A helical binder at this site had to cover a long run of aliphatic and aromatic side chains while also accommodating the arginines, lysines and polar groups scattered among them. The target was a Pedobacter protein containing an RNA polymerase sigma factor 70 region 4 type 2 domain, and the binder was a 65-residue minibinder with three helices. All structures and outcomes here were computed rather than measured, so experiments could tell a different story.

Target sequence: MPYKHYHDHELAELLQSGDERAYAEIYHRYHACLYIHAFKRLQLREECRDLIHELFTILWIKRSEIIFKTTLSGYLYAAVRNRIFDLLAKQKLEKSYVQSIQHFAEHGLVTTDYLARQNQLRAIIDQEIASLPPRTRQIFEMSRKHFLSHQEIAKALNLSEQTVKSTVNNALKVLRVKLGTMMSIHPPIFF

Starting binder: DDDDDDKAQELLKMLKEYLQSDDDDEAEDKLEDLIEELIEYGKNNGGNKELVSYIFSVAIIMVNL

Predicted complex (target, then binder):
Amino acid sequence: MPYKHYHDHELAELLQSGDERAYAEIYHRYHACLYIHAFKRLQLREECRDLIHELFTILWIKRSEIIFKTTLSGYLYAAVRNRIFDLLAKQKLEKSYVQSIQHFAEHGLVTTDYLARQNQLRAIIDQEIASLPPRTRQIFEMSRKHFLSHQEIAKALNLSEQTVKSTVNNALKVLRVKLGTMMSIHPPIFF
Amino acid sequence: DDDDDDKAQELLKMLKEYLQSDDDDEAEDKLEDLIEELIEYGKNNGGNKELVSYIFSVAIIMVNL
Repeated sequence: MPYKHYHDHELAELLQSGDERAYAEIYHRYHACLYIHAFKRLQLREECRDLIHELFTILWIKRSEIIFKTTLSGYLYAAVRNRIFDLLAKQKLEKSYVQSIQHFAEHGLVTTDYLARQNQLRAIIDQEIASLPPRTRQIFEMSRKHFLSHQEIAKALNLSEQTVKSTVNNALKVLRVKLGTMMSIHPPIFF
Repeated sequence: DDDDDDKAQELLKMLKEYLQSDDDDEAEDKLEDLIEELIEYGKNNGGNKELVSYIFSVAIIMVNL
């Protein structure tokens, strides 16, 4: 490794100039300790792997735009920590929604048939996802079930990132339209 | 009582506006607003409204997509 003995600030300058070898040295230096740091807080191997992969992908893509106001190490650990906070906040929000449903059920806002209706509605949504055009379904599932970035999907399928983004958004719009149509034909009270 | 019926119809209108939204960022904002209003409705009302239960089901499913 030609840069094995370089200081971090030297690697950061080389990275900013587009040096792939400096990028590789930064990765080798930091990948494992950043992963361990994330794993201590998340305890989820795949989410930690995806987080670290995303961080290094962004580091390379934005290499000429990043301003290292502190050390390279400080930048990397702050980025991991901020992403960890975002993930934990999202998990708490999803748990709060489930607890709100429980609260509605216990206080009579959710009828005794709620679970049956939700199962029927979920089955309709699942059927609509399965009925998406084959390429649209493939892209949607890569994004939402396999957690690939739009850039990773674009590379894998030889598409632009914008095409991937619009395809996922159009799939979501199809699902919203389906539900809107159902509400017009089958009033919610009768589910 | 009458206020509960008006609020349930307001929530239904919010759901319809979300489902009809063409802009993806606007749709996401509307869904978040709807979830917040549904949570607040549940805290303040003990009414047994099947309509509000359906609105919750749709909102939760879309959040998890």

Each mutant was built on and compared with the best design up to that point, which I call the template. All replacements were in the binder.

Ala27Lys ranked lower than the template. Ala27, in helix 2, had only grazed the target's Arg176, and the mutant gave no reliable bound structure from which to read new contacts. A long cationic side chain beside that arginine could plausibly have brought both crowding and repulsion.

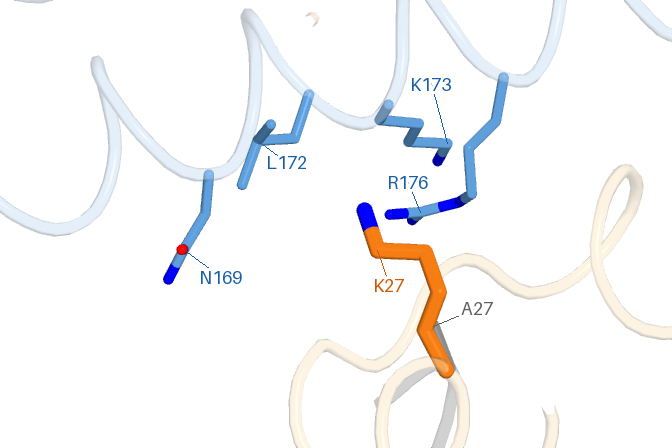
Ala27Lys overlaid on the template's pose near target Lys173 and Arg176, with the old side chain gray, the new one orange and target residues blue. In every panel, a dashed line is a polar contact in that particular model; a bond that most other predictions lack is treated as absent in the text.

Phe56Ala left the ranking about where it was. In helix 3, the phenylalanine had rested against the target's Ile101 and Phe104, whereas alanine reached only Phe104. Losing a whole ring at so little predicted cost suggested that it had offered little net benefit. The template stayed the same.

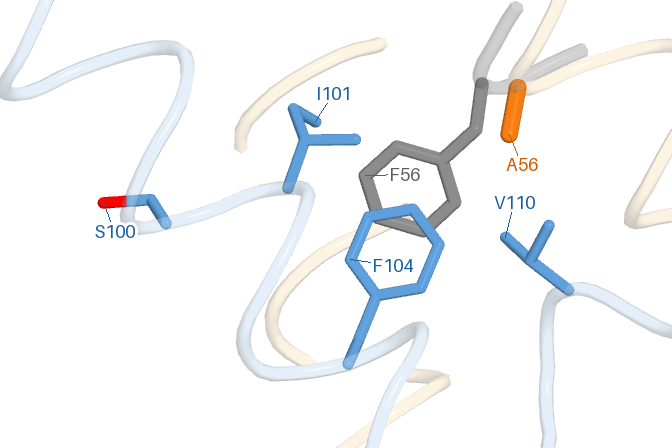
Phe56Ala beside target Ile101 and Phe104.

Lys16Arg was predicted to be tolerated, without any gain. The helix 1 lysine had lain against the target's Met183, while arginine made only marginal contact with it. The charge was conserved, and the closeness of this contact apparently mattered little.

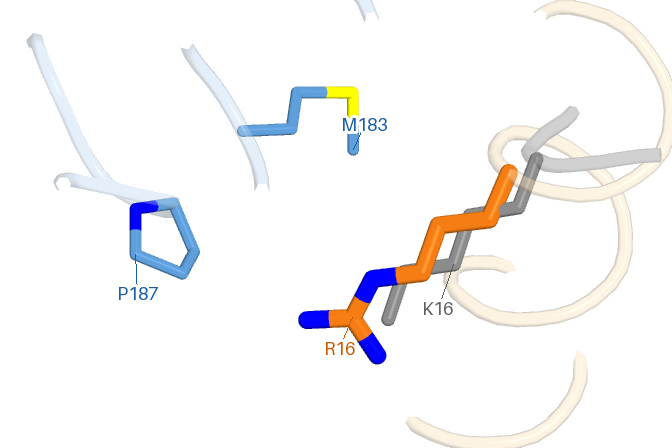
Lys16Arg near target Met183 and Pro187.

Leu19Trp was disfavored by the calculation. Leu19, also in helix 1, had nestled among the target's Arg176, Leu179 and Gly180. With tryptophan, the binder could not be placed with confidence. The likely difficulty was fitting a broad, rigid indole where leucine already lay close to the target helix.

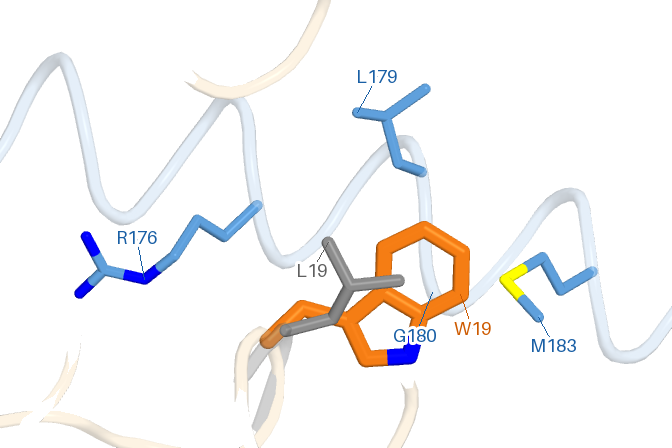
Leu19Trp overlaid on the template's pose, with target Arg176, Leu179, Gly180 and Met183.

For Ile60Val, the predicted effect was neutral. This helix 3 isoleucine had contacted the target's Tyr97 and Ile101, but the shorter valine merely brushed Tyr114 and Gln118. Binder Leu65 also lost touch with target Leu172. The contacts did not explain why these losses cost so little.

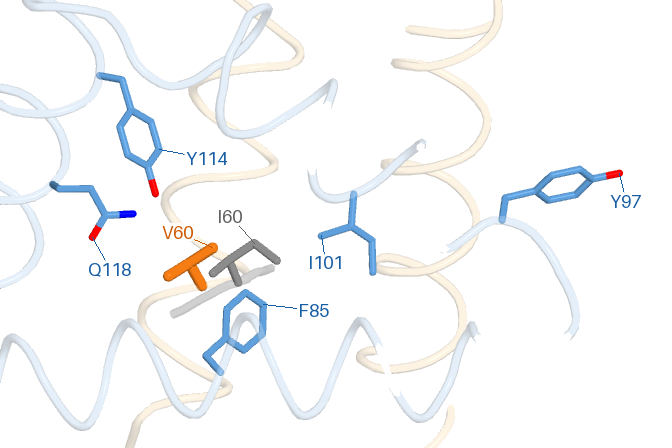
Ile60Val among target Tyr97, Ile101, Tyr114 and Gln118.

Asp22Asn ranked about level with the template. In the loop after helix 1, aspartate had formed a salt bridge with the target's Lys173, which the neutral amide hardly reached. Exposed ion pairs often contribute little because water competes for both partners, and that may have applied here.

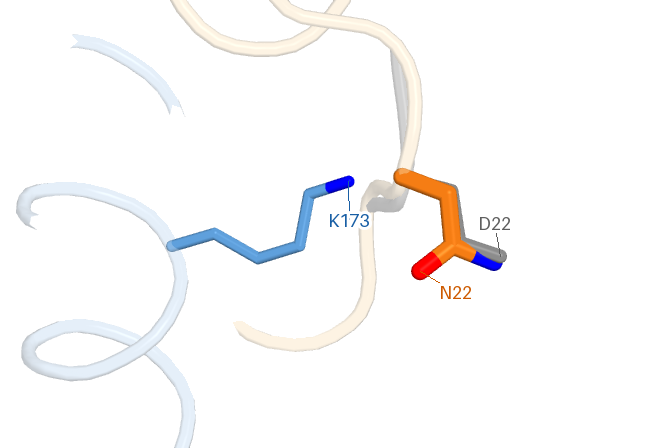
Asp22Asn next to target Lys173.

With Phe56Leu, the modelled interaction got much stronger, and this mutant became the template. Leucine kept the contacts with the target's Ile101 and Phe104 and added Tyr114. Farther away, the backbone at binder Asp22 and Asp24 gained hydrogen bonds to target Asn169, and Asp24 met target Leu172. Some contacts were lost, including the earlier Asp24 hydrogen bond to Asn169 and one from binder Ser53 to target Arg117.

Together with the alanine result, this suggested a preference for intermediate size. Leucine probably filled space that alanine left empty, while letting the helix settle better than a rigid ring did.

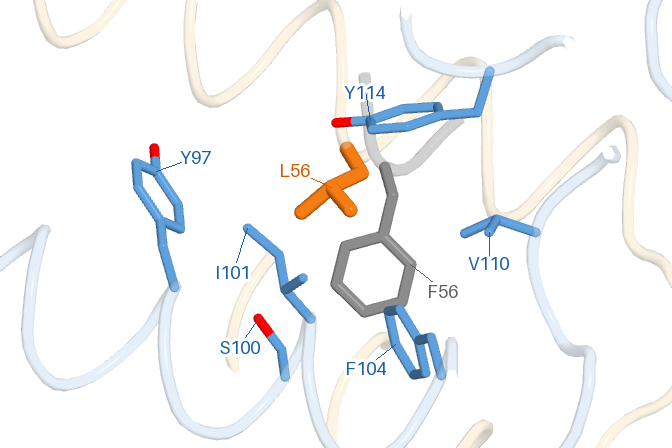
Phe56Leu surrounded by target Tyr97, Ile101, Phe104 and Tyr114.

Val63Glu+Leu65Val was favored by the calculation and became the next template, with Leu56 retained. Near the end of helix 3, Val63 had touched the target's Leu93, whereas glutamate lay against Tyr97. At the C-terminus, valine preserved leucine's contact with target Phe140 and its backbone hydrogen bond to Arg144, and also reached Ile129 and Leu175. Binder Ser57 gained a hydrogen bond to target Gln118, and the backbone of binder Met62 gained one to Arg144.

A compact terminal side chain may have seated better in that hydrophobic pocket, but neither replacement was tested alone, so the credit belonged to the pair.

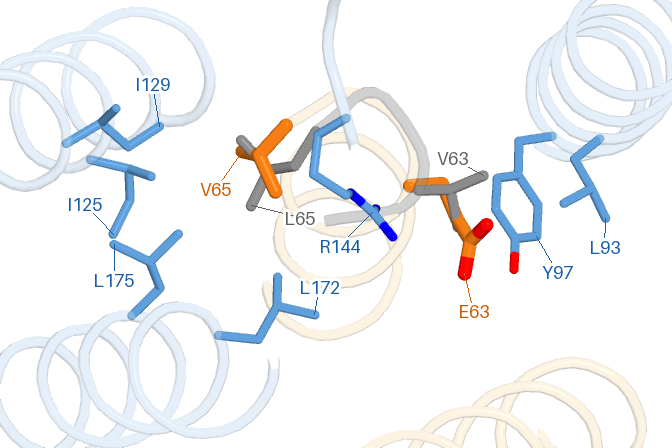
Val63Glu+Leu65Val with target Leu93, Tyr97, Ile129, Arg144 and Leu175.

Ile61Ala was predicted to be severely damaging. From helix 3, isoleucine had engaged the target's Leu121, Arg122 and Ile125, and alanine retained only Leu121. The binder shifted, and its Asp24 and Lys49 lost hydrogen bonds to the target backbone. New contacts at binder Tyr54 and Ser57 did not compensate. I read Ile61 as a hydrophobic anchor that helped hold distant parts of the interface in register.

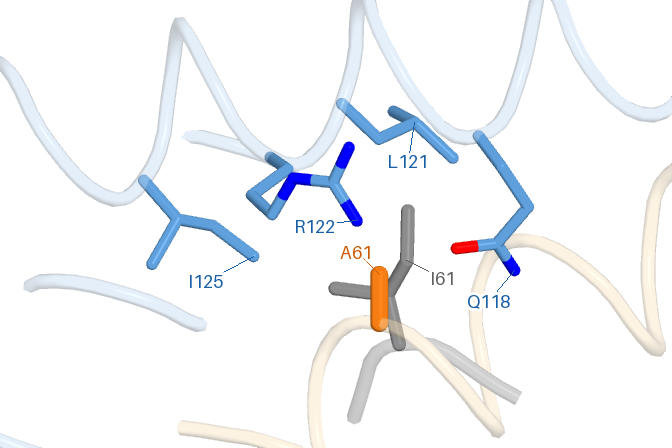
Ile61Ala facing target Gln118, Leu121, Arg122 and Ile125.

Gln9Asn made no appreciable difference to the ranking, and the template was kept. The helix 1 glutamine had touched the target's terminal Phe191, while the shorter asparagine had no consistent partner. Binder Asp24 also lost its hydrogen bond to the backbone of target Asn169. Neither interaction seemed essential by itself.

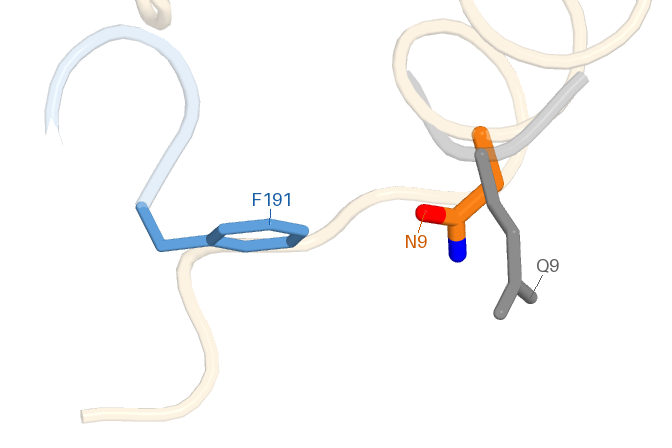
Gln9Asn near target Phe191.

Leu38Met+Tyr54Trp ranked far lower. Leu38 in helix 2 had leaned on the target's Phe104, but methionine only skimmed Phe104 and Leu109. Tyr54 in helix 3 had contacted target Leu121 and Met183 and hydrogen-bonded to the backbone of Leu179. Tryptophan kept Met183 and otherwise met Arg117, Pro188 and Phe191.

The pose moved, and binder Asp22 and Asp24 lost hydrogen bonds to target Asn169. Binder Glu50 also came close to the similarly charged target Asp113. Exchanging tyrosine's hydroxyl for extra bulk was a plausible cause, although the methionine could have contributed too.

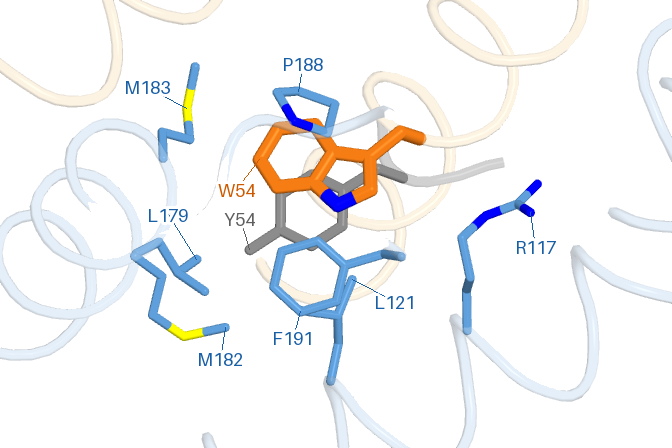
Tyr54Trp with target Arg117, Leu121, Leu179, Met183, Pro188 and Phe191.

The predicted effect of Val58Ile was negative. Both side chains contacted the target's Leu179 from helix 3, so the differences lay around them. Binder Leu19 lost target Met183, Tyr54 lost target Leu121 and Ile60 lost target Gln118, although binder Leu51 and Ile61 picked up contacts. The extra carbon may have disturbed an already snug fit.

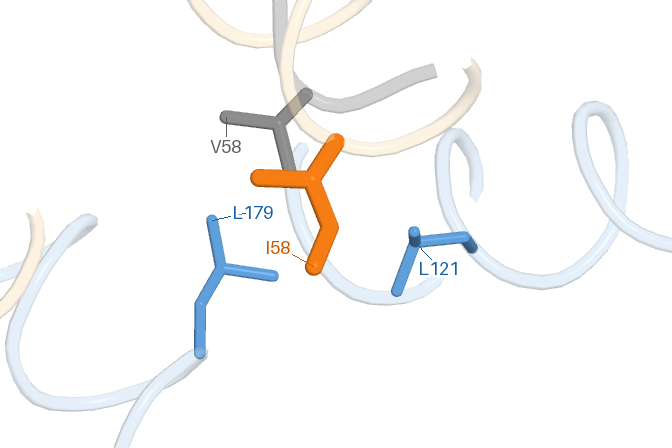
Val58Ile beside target Leu121 and Leu179.

Ile60Met+Ile61Ala made the modelled interaction much weaker. Ile60 had met the target's Tyr97, Ile101 and Gln118, but methionine made just glancing contact with Tyr114 and Gln118. Ala61 again kept Leu121 while giving up Arg122 and Ile125. The binder moved, and its Glu50 lost a salt bridge to target Arg117. Since Ile61Ala alone had caused a large drop, this mutant said little about methionine except that it offered no rescue.

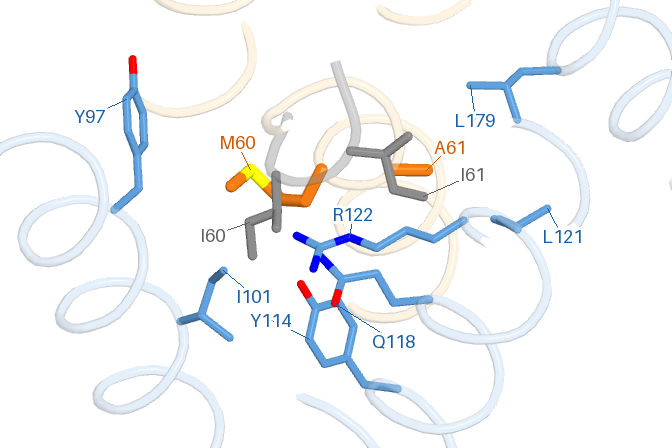
Ile60Met+Ile61Ala with target Tyr97, Ile101, Tyr114, Gln118, Leu121 and Arg122.

Asn48Pro+Ser53Thr was strongly disfavored by the calculation. In the loop before helix 3, Asn48 had been at the fringe of the target's Ile189, whereas proline met Phe104. Within the helix, Ser53 had hydrogen-bonded to both the side chain and backbone of target Thr111. Threonine kept the contact with target Tyr114 but made neither bond, and binder Leu56 lost Tyr114. Proline could have redirected the loop, or threonine's methyl could have misaligned its hydroxyl, and the double mutant could not separate these explanations.

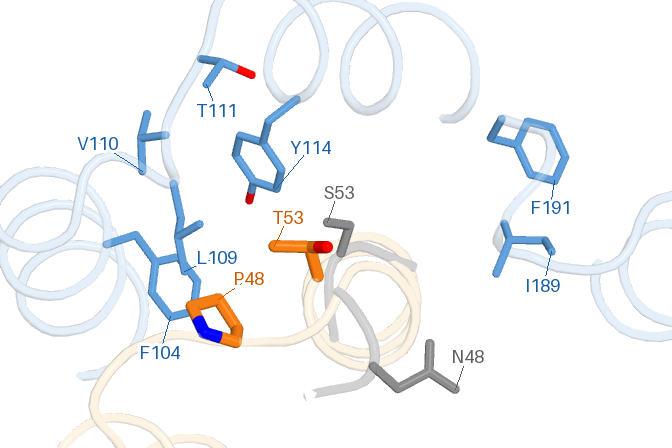
Asn48Pro+Ser53Thr near target Phe104, Thr111, Tyr114 and Ile189.

Leu51Met+Asn64Phe ranked below the template. Early in helix 3, a faint leucine contact with the target's Ile189 gave way to a methionine contact with Phe191. At the other end, Asn64 had sat against target Glu94, whereas phenylalanine met a different patch comprising target His31, Tyr35, Arg49 and His53. The pose shifted, and although binder Glu28 gained a salt bridge to target Arg45, the Asp22 and Asp24 backbone hydrogen bonds to target Asn169 disappeared. The ring may have encouraged a less favorable arrangement, but its effect was not isolated.

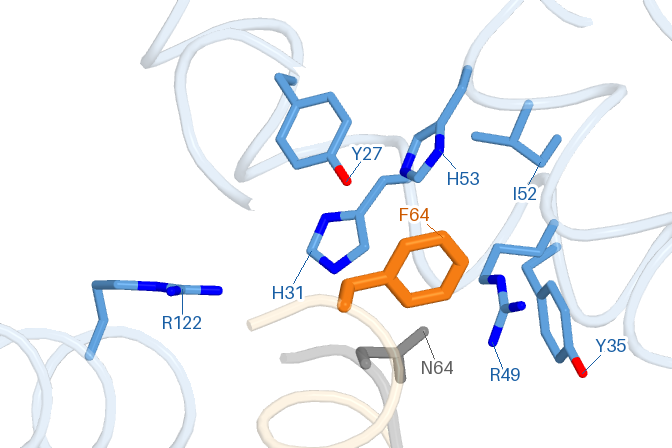
Asn64Phe with target His31, Tyr35, Arg49 and His53.

The best design overall was therefore Phe56Leu+Val63Glu+Leu65Val, which ranked far higher than the start and had a confidently predicted interface.

Final binder: DDDDDDKAQELLKMLKEYLQSDDDDEAEDKLEDLIEELIEYGKNNGGNKELVSYILSVAIIMENV

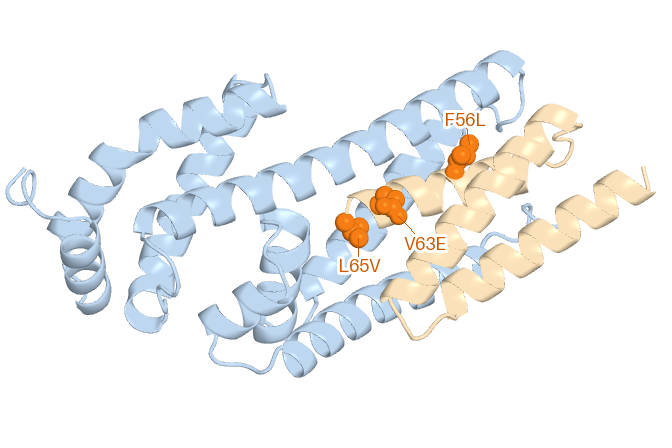
The final complex, with the target pale blue, the binder pale orange and the side chains that differed from the start as orange spheres.

For this target, the predictions favored a closely fitted helix 3 with mostly medium-sized aliphatic side chains. That meant leucine at binder position 56 against target Phe104 and Tyr114, isoleucine at 61 against Leu121, Arg122 and Ile125, and valine at 58 against Leu179. Glu63 and Val65 were favored as a pair, with the valine among target Ile129, Phe140 and Leu175 and its backbone bonded to Arg144.

The favored design also retained the hydrogen-bonding hydroxyls of binder Ser53 and Tyr54, though neither was tested alone. Around target Arg176, it kept Leu19, a small Ala27 and the salt-bridging Asp24. Binder positions 9, 16, 22 and 60 accepted conservative replacements with little predicted effect.

The predictions argued against truncating Ile61, enlarging Leu19 or Val58, and placing lysine beside the target's Arg176. They also disfavored the pairs that introduced Trp54, Phe64 or Pro48 with Thr53. Across the site, the calculation preferred side chains that fitted the available space over ones that simply offered more hydrophobic surface.